# Substitutions in a Minibinder Against a PemK/MazF Family Toxin

The target was a type II toxin-antitoxin system PemK/MazF family toxin from Lactobacillaceae.

Target sequence: MVLSGLRQGDIIMLDNAPKPEHNHEQKGYRPWLVVSDPFLTVVTPFAWVIPFTSEEKIFPTVVKWDGKKEGTITKGTLLVEQMTSLDLENRQYKIVDHVDHIPQQVFRNIVSILGI

Starting binder sequence: DEGDTIKELARKAQALSMAITVVEDDMKTAGGEEYEALKAKLDRLEARAAELRQILEAKVAAQ

Predicted starting complex, target first:
């Protein structure tokens, strides 16, 4: 039941849901950044995850992710406003990258969206 | 809080953990009155997080 091994800063590949073909987002498999503290994943099967996109977005809530700066193969734009609480116990996912320190701008944007 | 589900408590605790991280980061460059205000906010956030964790742990143990 517990999502052992999943850590804040992991980047996972998963298919959250099929999207309509007319949607500009990639269907199926895409990377997501795990931002929740491991405590959440120990006590519930849920994690907070934020999707990456290769599309250029100019919303104030997005965070550009430079793979070279962050030390990851994953790169693109992190869509903080699409942060989702996902039940990862019932989903197939694959950890493909990890960062020891999530850029603080990600947390600042989350806190701003939550109004705390 | 005590009426919240485990999921709701965990979400609140996560949000507080992130806010604490942001305040700690802001304190690195703050001084004077700003630092003292941030320290007071940090103390409140940490106290609230400890309270939620205690309630959450009790609910988990009861299951």
């Amino acid at each position: 039941m517990v999502l052992s091994g999943l850590r804040q800063g992991d980047i996972i590949m998963l298919d959250n849901a099929p999207k309509p073909e007319h949607n500009h987002e990639q269907k199926g498999y895409r990377p997501w950044l795990v931002v929740s503290d491991p405590f959440l994943t120990v006590v519930t099967p849920f994690a907070w995850v934020i999707p990456f996109t290769s599309e250029e977005k100019i919303f104030p809530t997005v965070v550009k992710w430079d793979g070279k700066k962050e030390g990851t193969i994953t790169k693109g734009t992190l869509l903080v406003e699409q942060m989702t609480s996902l039940d990862l116990e019932n989903r197939q996912y694959k950890i493909v990258d990890h960062v020891d320190h999530i850029p603080q701008q990600v947390f600042r944007n989350i806190v701003s969206i939550l109004g705390i | 809080d005590e009426g919240d589900t485990i999921k709701e408590l965990a979400r609140k605790a996560q949000a507080l953990s992130m806010a604490i991280t942001v305040v700690e980061d802001d304190m690195k460059t703050a001084g004077g009155e700003e630092y003292e205000a941030l320290k007071a906010k940090l103390d409140r956030l940490e106290a609230r997080a400890a309270e939620l964790r205690q309630i959450l742990e009790a609910k988990v143990a009861a299951q």

Every structure and effect reported here came from computational prediction, not from measurement.

## Mutant 1: K7I and A15V

The substitutions K7I and A15V left predicted affinity about level with the starting design, which remained the baseline, the best design so far. In the binder's first helix, Lys7 had rested against target Phe46, and Ile7 kept that contact while adding Thr44. Ala15 had only grazed target Trp48, Leu114 and Ile116, whereas Val15 packed against them. The contacts did not explain why this extra packing brought no net benefit.

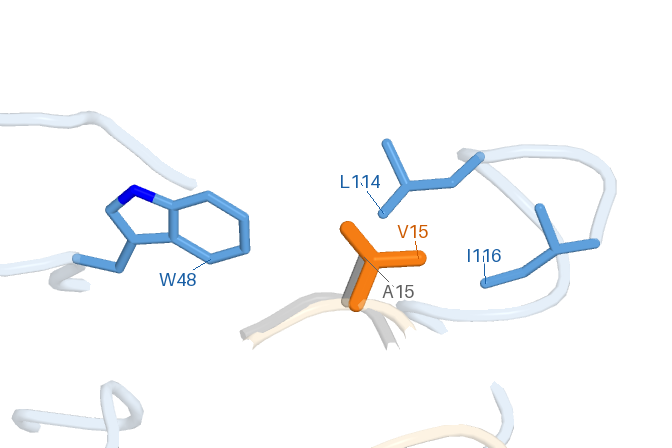
A15V beside target Trp48, Leu114 and Ile116, with the old side chain in gray, the new one in orange and target residues in blue. Each close-up shows one of several predicted models, with close polar atoms joined by dashes; some don't hold up in repeat predictions, and the text doesn't count them.

## Mutant 2: A13I and A15L

Together, A13I and A15L amounted to a gain in predicted binding. On the first helix, Ala13 had made no steady contact, and Ile13 brushed target Phe39. Leu15 settled against target Trp48, Leu114 and Ile116, a nonpolar patch that alanine had scarcely reached. Leucine may have filled this space better than valine, but both touched the same residues, and the credit could not be divided between the two substitutions. Both were carried into the new baseline.

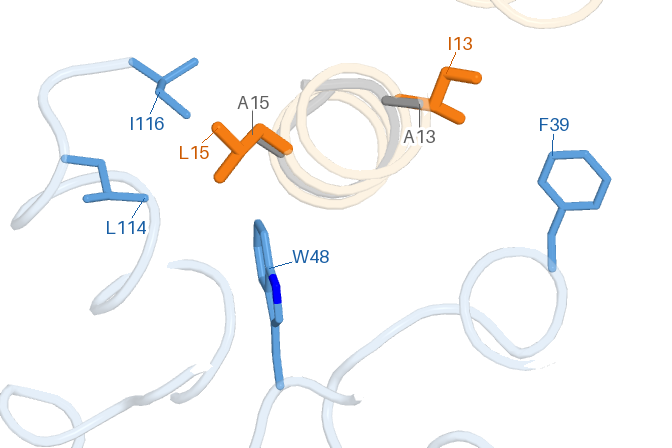
A15L and A13I with target Phe39, Trp48, Leu114 and Ile116.

## Mutant 3: D26Y

When D26Y was introduced into the baseline, predicted binding declined sharply. Asp26, late in the first helix, had formed a salt bridge with target Arg108. The mutant could not be placed reliably on the target, so its contacts were unknown. Tyrosine both removed a charge and added a large ring, which may have been hard to accommodate beside Arg108. Asp26 was kept.

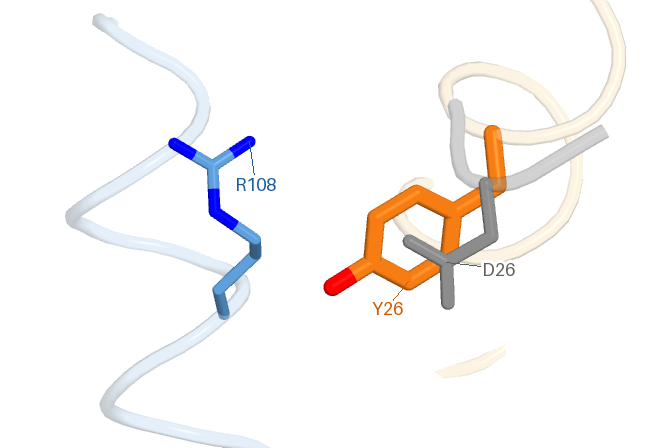
D26Y beside target Arg108.

## Mutant 4: E57I

Against the target, the E57I form was predicted to perform far better than the baseline. Glu57, in the second helix, had no steady partner on the target, whereas Ile57 packed against target Phe39. A branched hydrocarbon probably suited this aromatic ring better than a carboxylate, which is costly to remove from water.

Contacts also shifted along the first helix. Binder Ser17 gained packing and a hydrogen bond with target Asp37, and binder Gln14 gained a hydrogen bond to the backbone of target Val35. Meanwhile, binder Gln14, Leu15 and Met18 lost their packing against target Asp37, Trp48 and Val35, respectively. E57I joined A13I and A15L in the baseline.

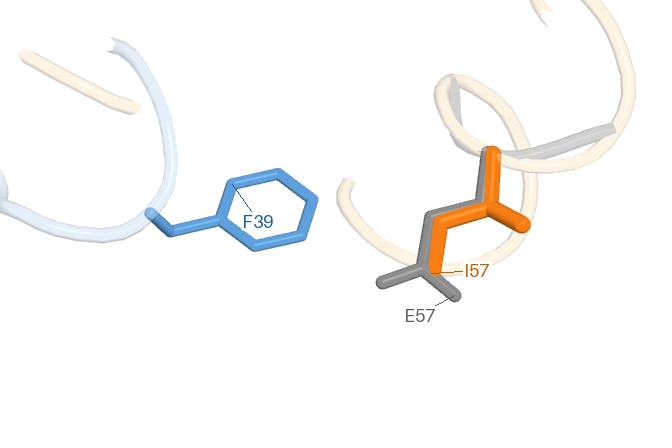
E57I beside target Phe39, with the old binder laid onto the new pose.

## Mutant 5: Q14I and S17N

With Q14I and S17N, modelled binding weakened greatly. In the middle of the first helix, Gln14 had hydrogen-bonded to the backbone of target Val35 and Asp37 and lain against Ser36 and Trp48. Binder Ser17 had also bonded to target Asp37. No dependable arrangement emerged for the mutant. The isoleucine side chain cannot form hydrogen bonds, and asparagine needs more room than serine, so either could have disturbed this polar cluster. Neither was adopted.

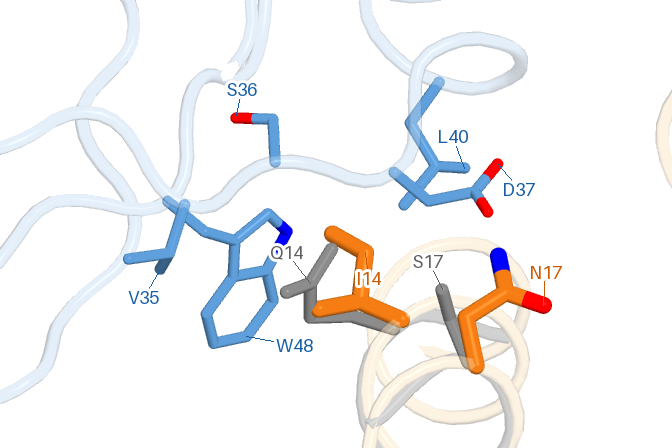
Q14I and S17N laid onto the earlier design's pose, with target Val35, Ser36, Asp37, Leu40 and Trp48.

## Mutant 6: D25S and R53D

With D25S and R53D, the binder ranked far below the baseline in predicted binding. Asp25 in the first helix had touched target Gln104 and formed a salt bridge with Arg108, while Arg53 in the second had leaned on target Phe39. The mutant's position on the target was uncertain. Serine lacks the charge for a salt bridge, and aspartate lacks arginine's long packing surface, so either loss might have been responsible. The baseline was unchanged.

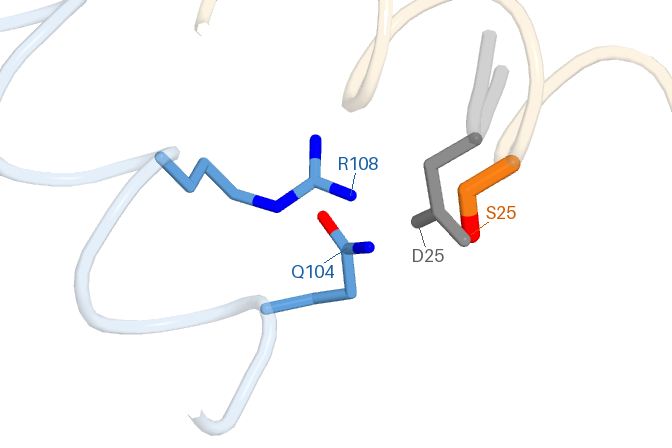
D25S with target Gln104 and Arg108.

## Mutant 7: K7E and I13V

For K7E with I13V, computed affinity was essentially flat. Glu7 lay against target Phe46 as lysine had, suggesting that this contact did not depend on the sign of the charge. In the current baseline, Ile13 reached target Phe39 and Leu40, but the shorter Val13 retained only Leu40. Target Trp48 exchanged binder Arg11 for Ala10 as a partner, and binder Leu56 picked up target Thr44. These small shifts may have balanced out, and neither substitution was carried forward.

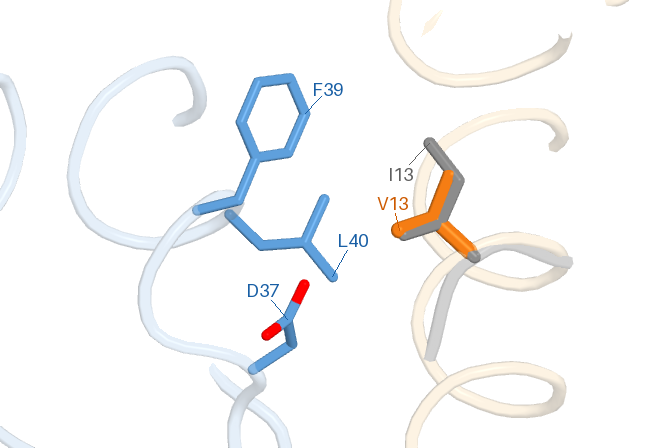
I13V with target Asp37, Phe39 and Leu40.

## Mutant 8: I6V and L56F

The pairing of I6V and L56F was a large loss for predicted binding. Ile6, early in the first helix, had skimmed target Thr44 and Phe46, while Val6 met Val43. On the second helix, Phe56 contacted target Phe39 and Val43, just as leucine had.

Elsewhere, binder Gln14 lost its hydrogen bond to target Val35, and binder Ile13 and Ser17 lost packing against target Phe39 and Asp37, respectively. New packing by binder Gln14, Leu15 and Met18 did not compensate. The larger ring may have shifted the binder, although a role for I6V could not be excluded. Both were set aside.

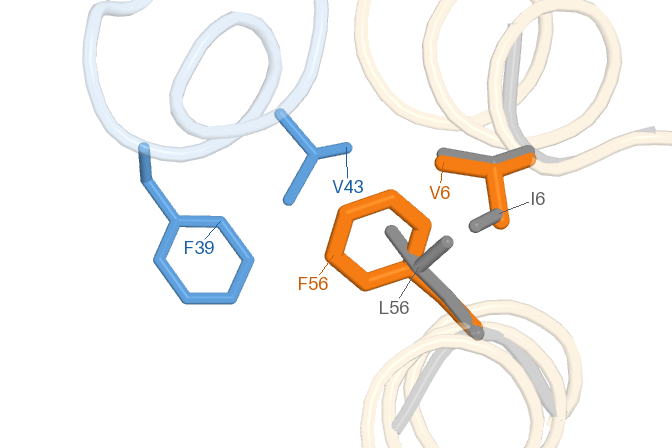
L56F and I6V with target Phe39 and Val43, the old binder laid onto the new pose.

## Mutant 9: K7E and I57Q

When K7E and I57Q were introduced, expected binding fell steeply. Glu7 again preserved the contact with target Phe46, but Gln57 lost isoleucine's hold on target Phe39. The first-helix changes that had accompanied E57I were reversed, removing the hydrogen bonds from binder Gln14 to target Val35 and from binder Ser17 to target Asp37. Since K7E had been tolerated alongside I13V, the polar residue at position 57 was the likelier cause. The baseline stood.

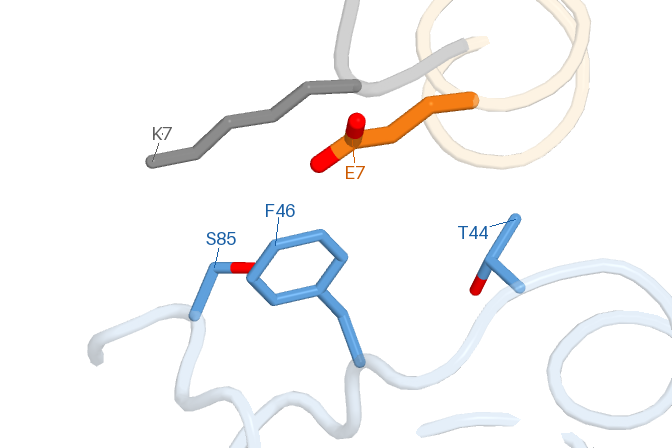
K7E with target Thr44, Phe46 and Ser85.

## Mutant 10: Q14N and V60F

The form carrying Q14N and V60F was predicted to bind far less well than the baseline. Asn14, one methylene shorter than glutamine, kept the hydrogen bond to the backbone of target Asp37 but lost the one to Val35. It still touched target Trp48 and traded Ser36 for Leu40. Near the end of the second helix, Phe60 pressed against target Val43, which valine had hardly touched.

Binder Leu15 and Met18 gained contact with target Trp48, and Met18 also left target Met83 for Val35. The missing hydrogen bond was a plausible cause, but so was the added bulk at position 60. Neither substitution was kept.

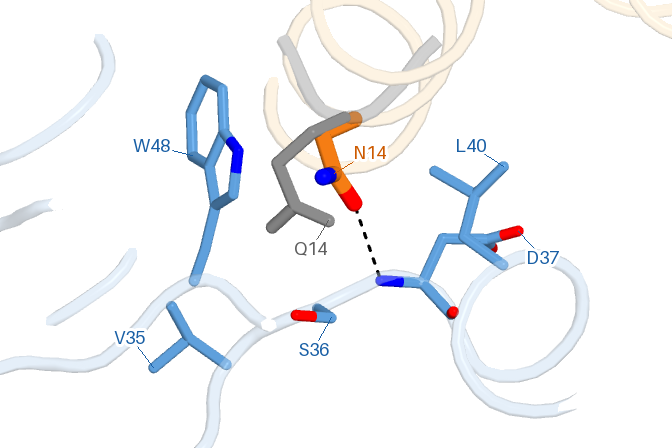
Q14N with target Val35, Ser36, Asp37, Leu40 and Trp48.

## Mutant 11: L15R

With L15R, predicted binding became much weaker. Leu15 of the first helix had nestled against target Leu114 and Ile116, and no trustworthy pose was obtained with arginine in its place. A long, charged side chain was probably a poor match for these hydrocarbon side chains, which could not replace the water around its charge. Leu15 was retained.

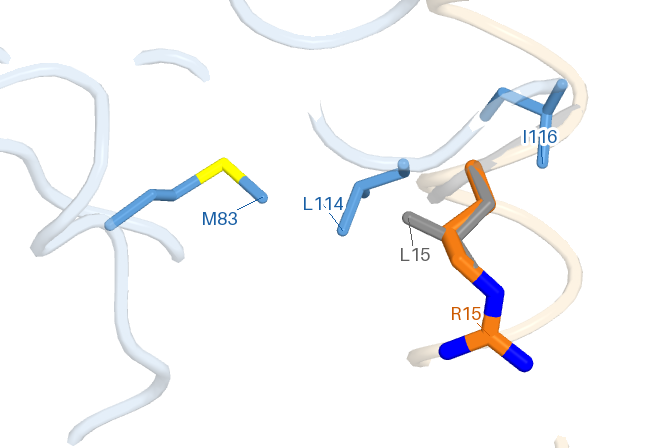
L15R laid onto the earlier design's pose, with target Met83, Leu114 and Ile116.

## Mutant 12: V22F and R53Y

With V22F and R53Y, the binder was expected to rank far below the baseline. Val22 in the first helix had fitted against Phe107, Arg108 and Val111 on a target helix, and binder Arg53 had lain against target Phe39. The modelled complex was too uncertain to reveal new contacts. Phenylalanine may have overfilled the space that valine occupied, though its effect could not be separated from that of Tyr53. The baseline did not change.

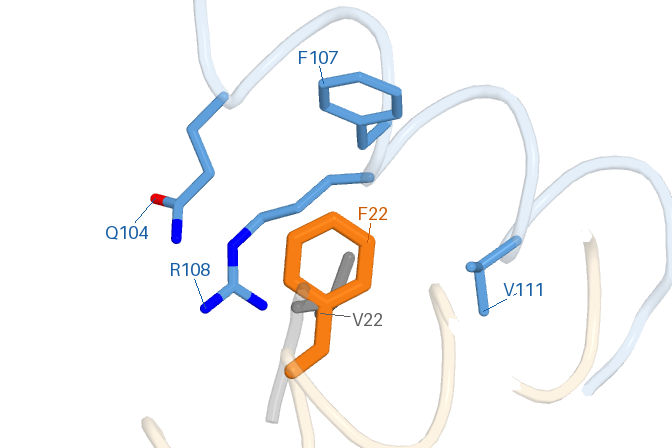
V22F with target Gln104, Phe107, Arg108 and Val111.

## Mutant 13: Q14S

For Q14S, computed affinity was down by a wide margin. Ser14 still bonded to the backbone of target Asp37, but it lacked glutamine's bond to Val35 and its packing against Ser36 and Trp48. Binder Met18 moved from target Met83 to Val35, and binder Val22 lost target Val111. Polarity alone thus appeared insufficient at position 14 without the reach to engage both backbone sites. Gln14 stayed.

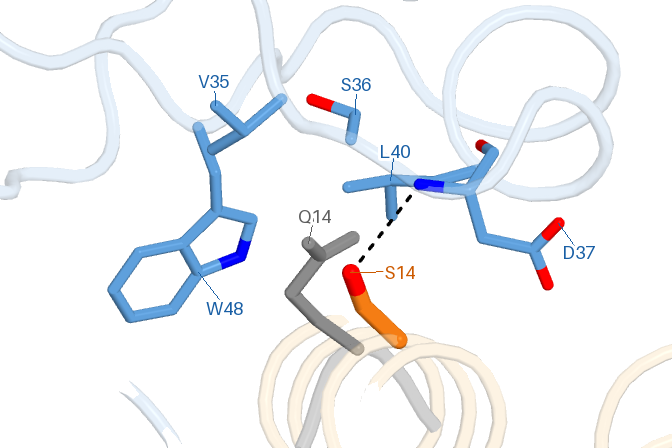
Q14S with target Val35, Ser36, Asp37, Leu40 and Trp48.

## Mutant 14: D26G

D26G made little difference to predicted binding. Gly26 gave up the salt bridge with target Arg108 and made no steady contact in its place. That bridge therefore seemed dispensable, perhaps because binder Asp25 also paired with Arg108. By comparison, the loss with D26Y probably reflected the added ring more than the missing charge. The baseline retained Asp26.

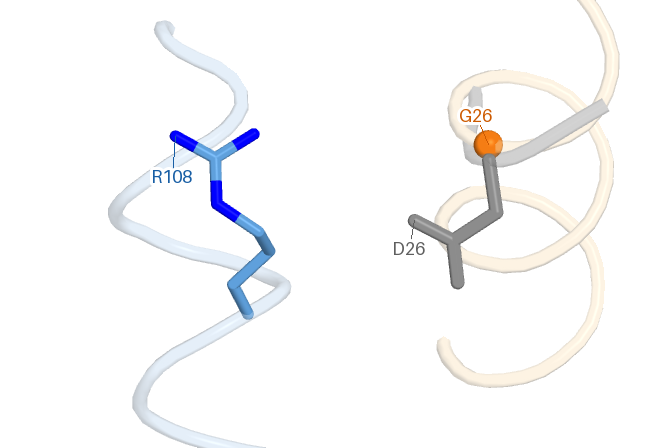
D26G beside target Arg108.

## Mutant 15: L56Q and V60A

When L56Q and V60A were placed in the baseline, modelled binding dropped severely. On the second helix, Leu56 had covered target Phe39 and Val43, while Val60 had made only glancing contact with Val43. The mutant had no well-defined placement on the target. Putting a polar amide against this hydrophobic surface was a reasonable explanation, but the smaller Ala60 could also have contributed. Both substitutions were discarded.

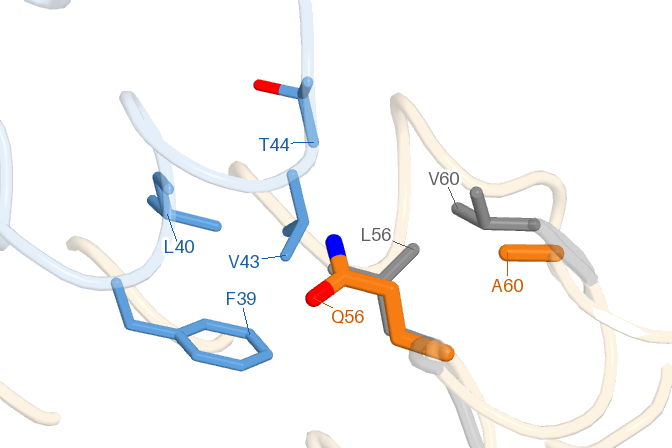
L56Q and V60A laid onto the earlier design's pose, with target Phe39, Leu40, Val43 and Thr44.

## Mutant 16: Q14I

Against the target, the Q14I form was predicted to perform far worse than the baseline. Ile14 packed against target Ser36, Asp37 and Trp48 but made neither of glutamine's hydrogen bonds to the backbone. Binder Ile13, Ser17 and Met18 lost packing against target Phe39, Asp37 and Met83, respectively, although Met18 gained target Val35 and binder Lys7 gained a hydrogen bond to target Ser85.

Packing apparently could not replace the amide's hydrogen bonds. Q14I alone was enough for a large loss, so mutant 5 gave no separate verdict on S17N. The baseline kept Gln14.

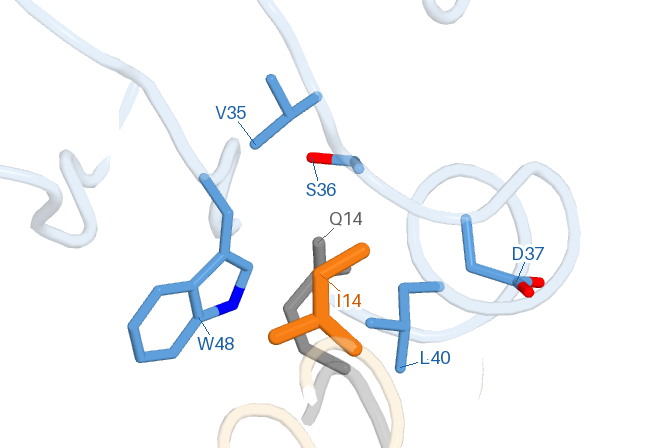
Q14I with target Val35, Ser36, Asp37, Leu40 and Trp48.

## The design with A13I, A15L and E57I

The best design overall was mutant 4, carrying A13I, A15L and E57I. It ranked far above the start in predicted binding, and its interface was modelled with confidence.

Final binder sequence: DEGDTIKELARKIQLLSMAITVVEDDMKTAGGEEYEALKAKLDRLEARAAELRQILIAKVAAQ

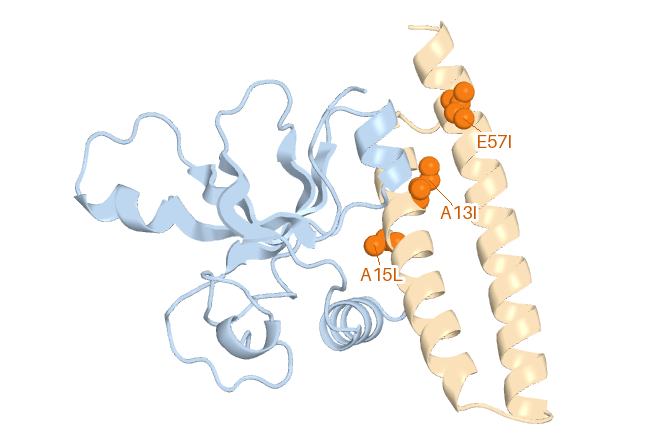
The whole final complex, with the target in pale blue, the binder in pale orange and the side chains changed by A13I, A15L and E57I as orange spheres.

## What the predictions favored

On the binder's first helix, the predictions favored glutamine at position 14, long enough to hydrogen-bond to the backbone of both target Val35 and Asp37. Hydrophobic residues flanked it and were favored as a pair: Ile13 against target Phe39 and Leu40, and Leu15 against target Leu114 and Ile116. On the second helix, the clearest preference was for nonpolar Ile57 against target Phe39.

Binder Val22, Asp25, Arg53 and Leu56 also appeared worth keeping, Asp25 for its salt bridge to target Arg108 and the others for their packing, though this evidence came only from double mutants. Binder Met18 and Thr21 contacted target Phe107 but were never varied. Position 7 was tolerant in the combinations tried with A15V and I13V, and position 26 did not need its charge.

The predictions argued against shortening Gln14 or making it nonpolar, against arginine at 15, against tyrosine at 26 and against polar residues at 57. Less certainly, they also disfavored an aromatic ring at 22 and either an aromatic or a polar replacement for Leu56.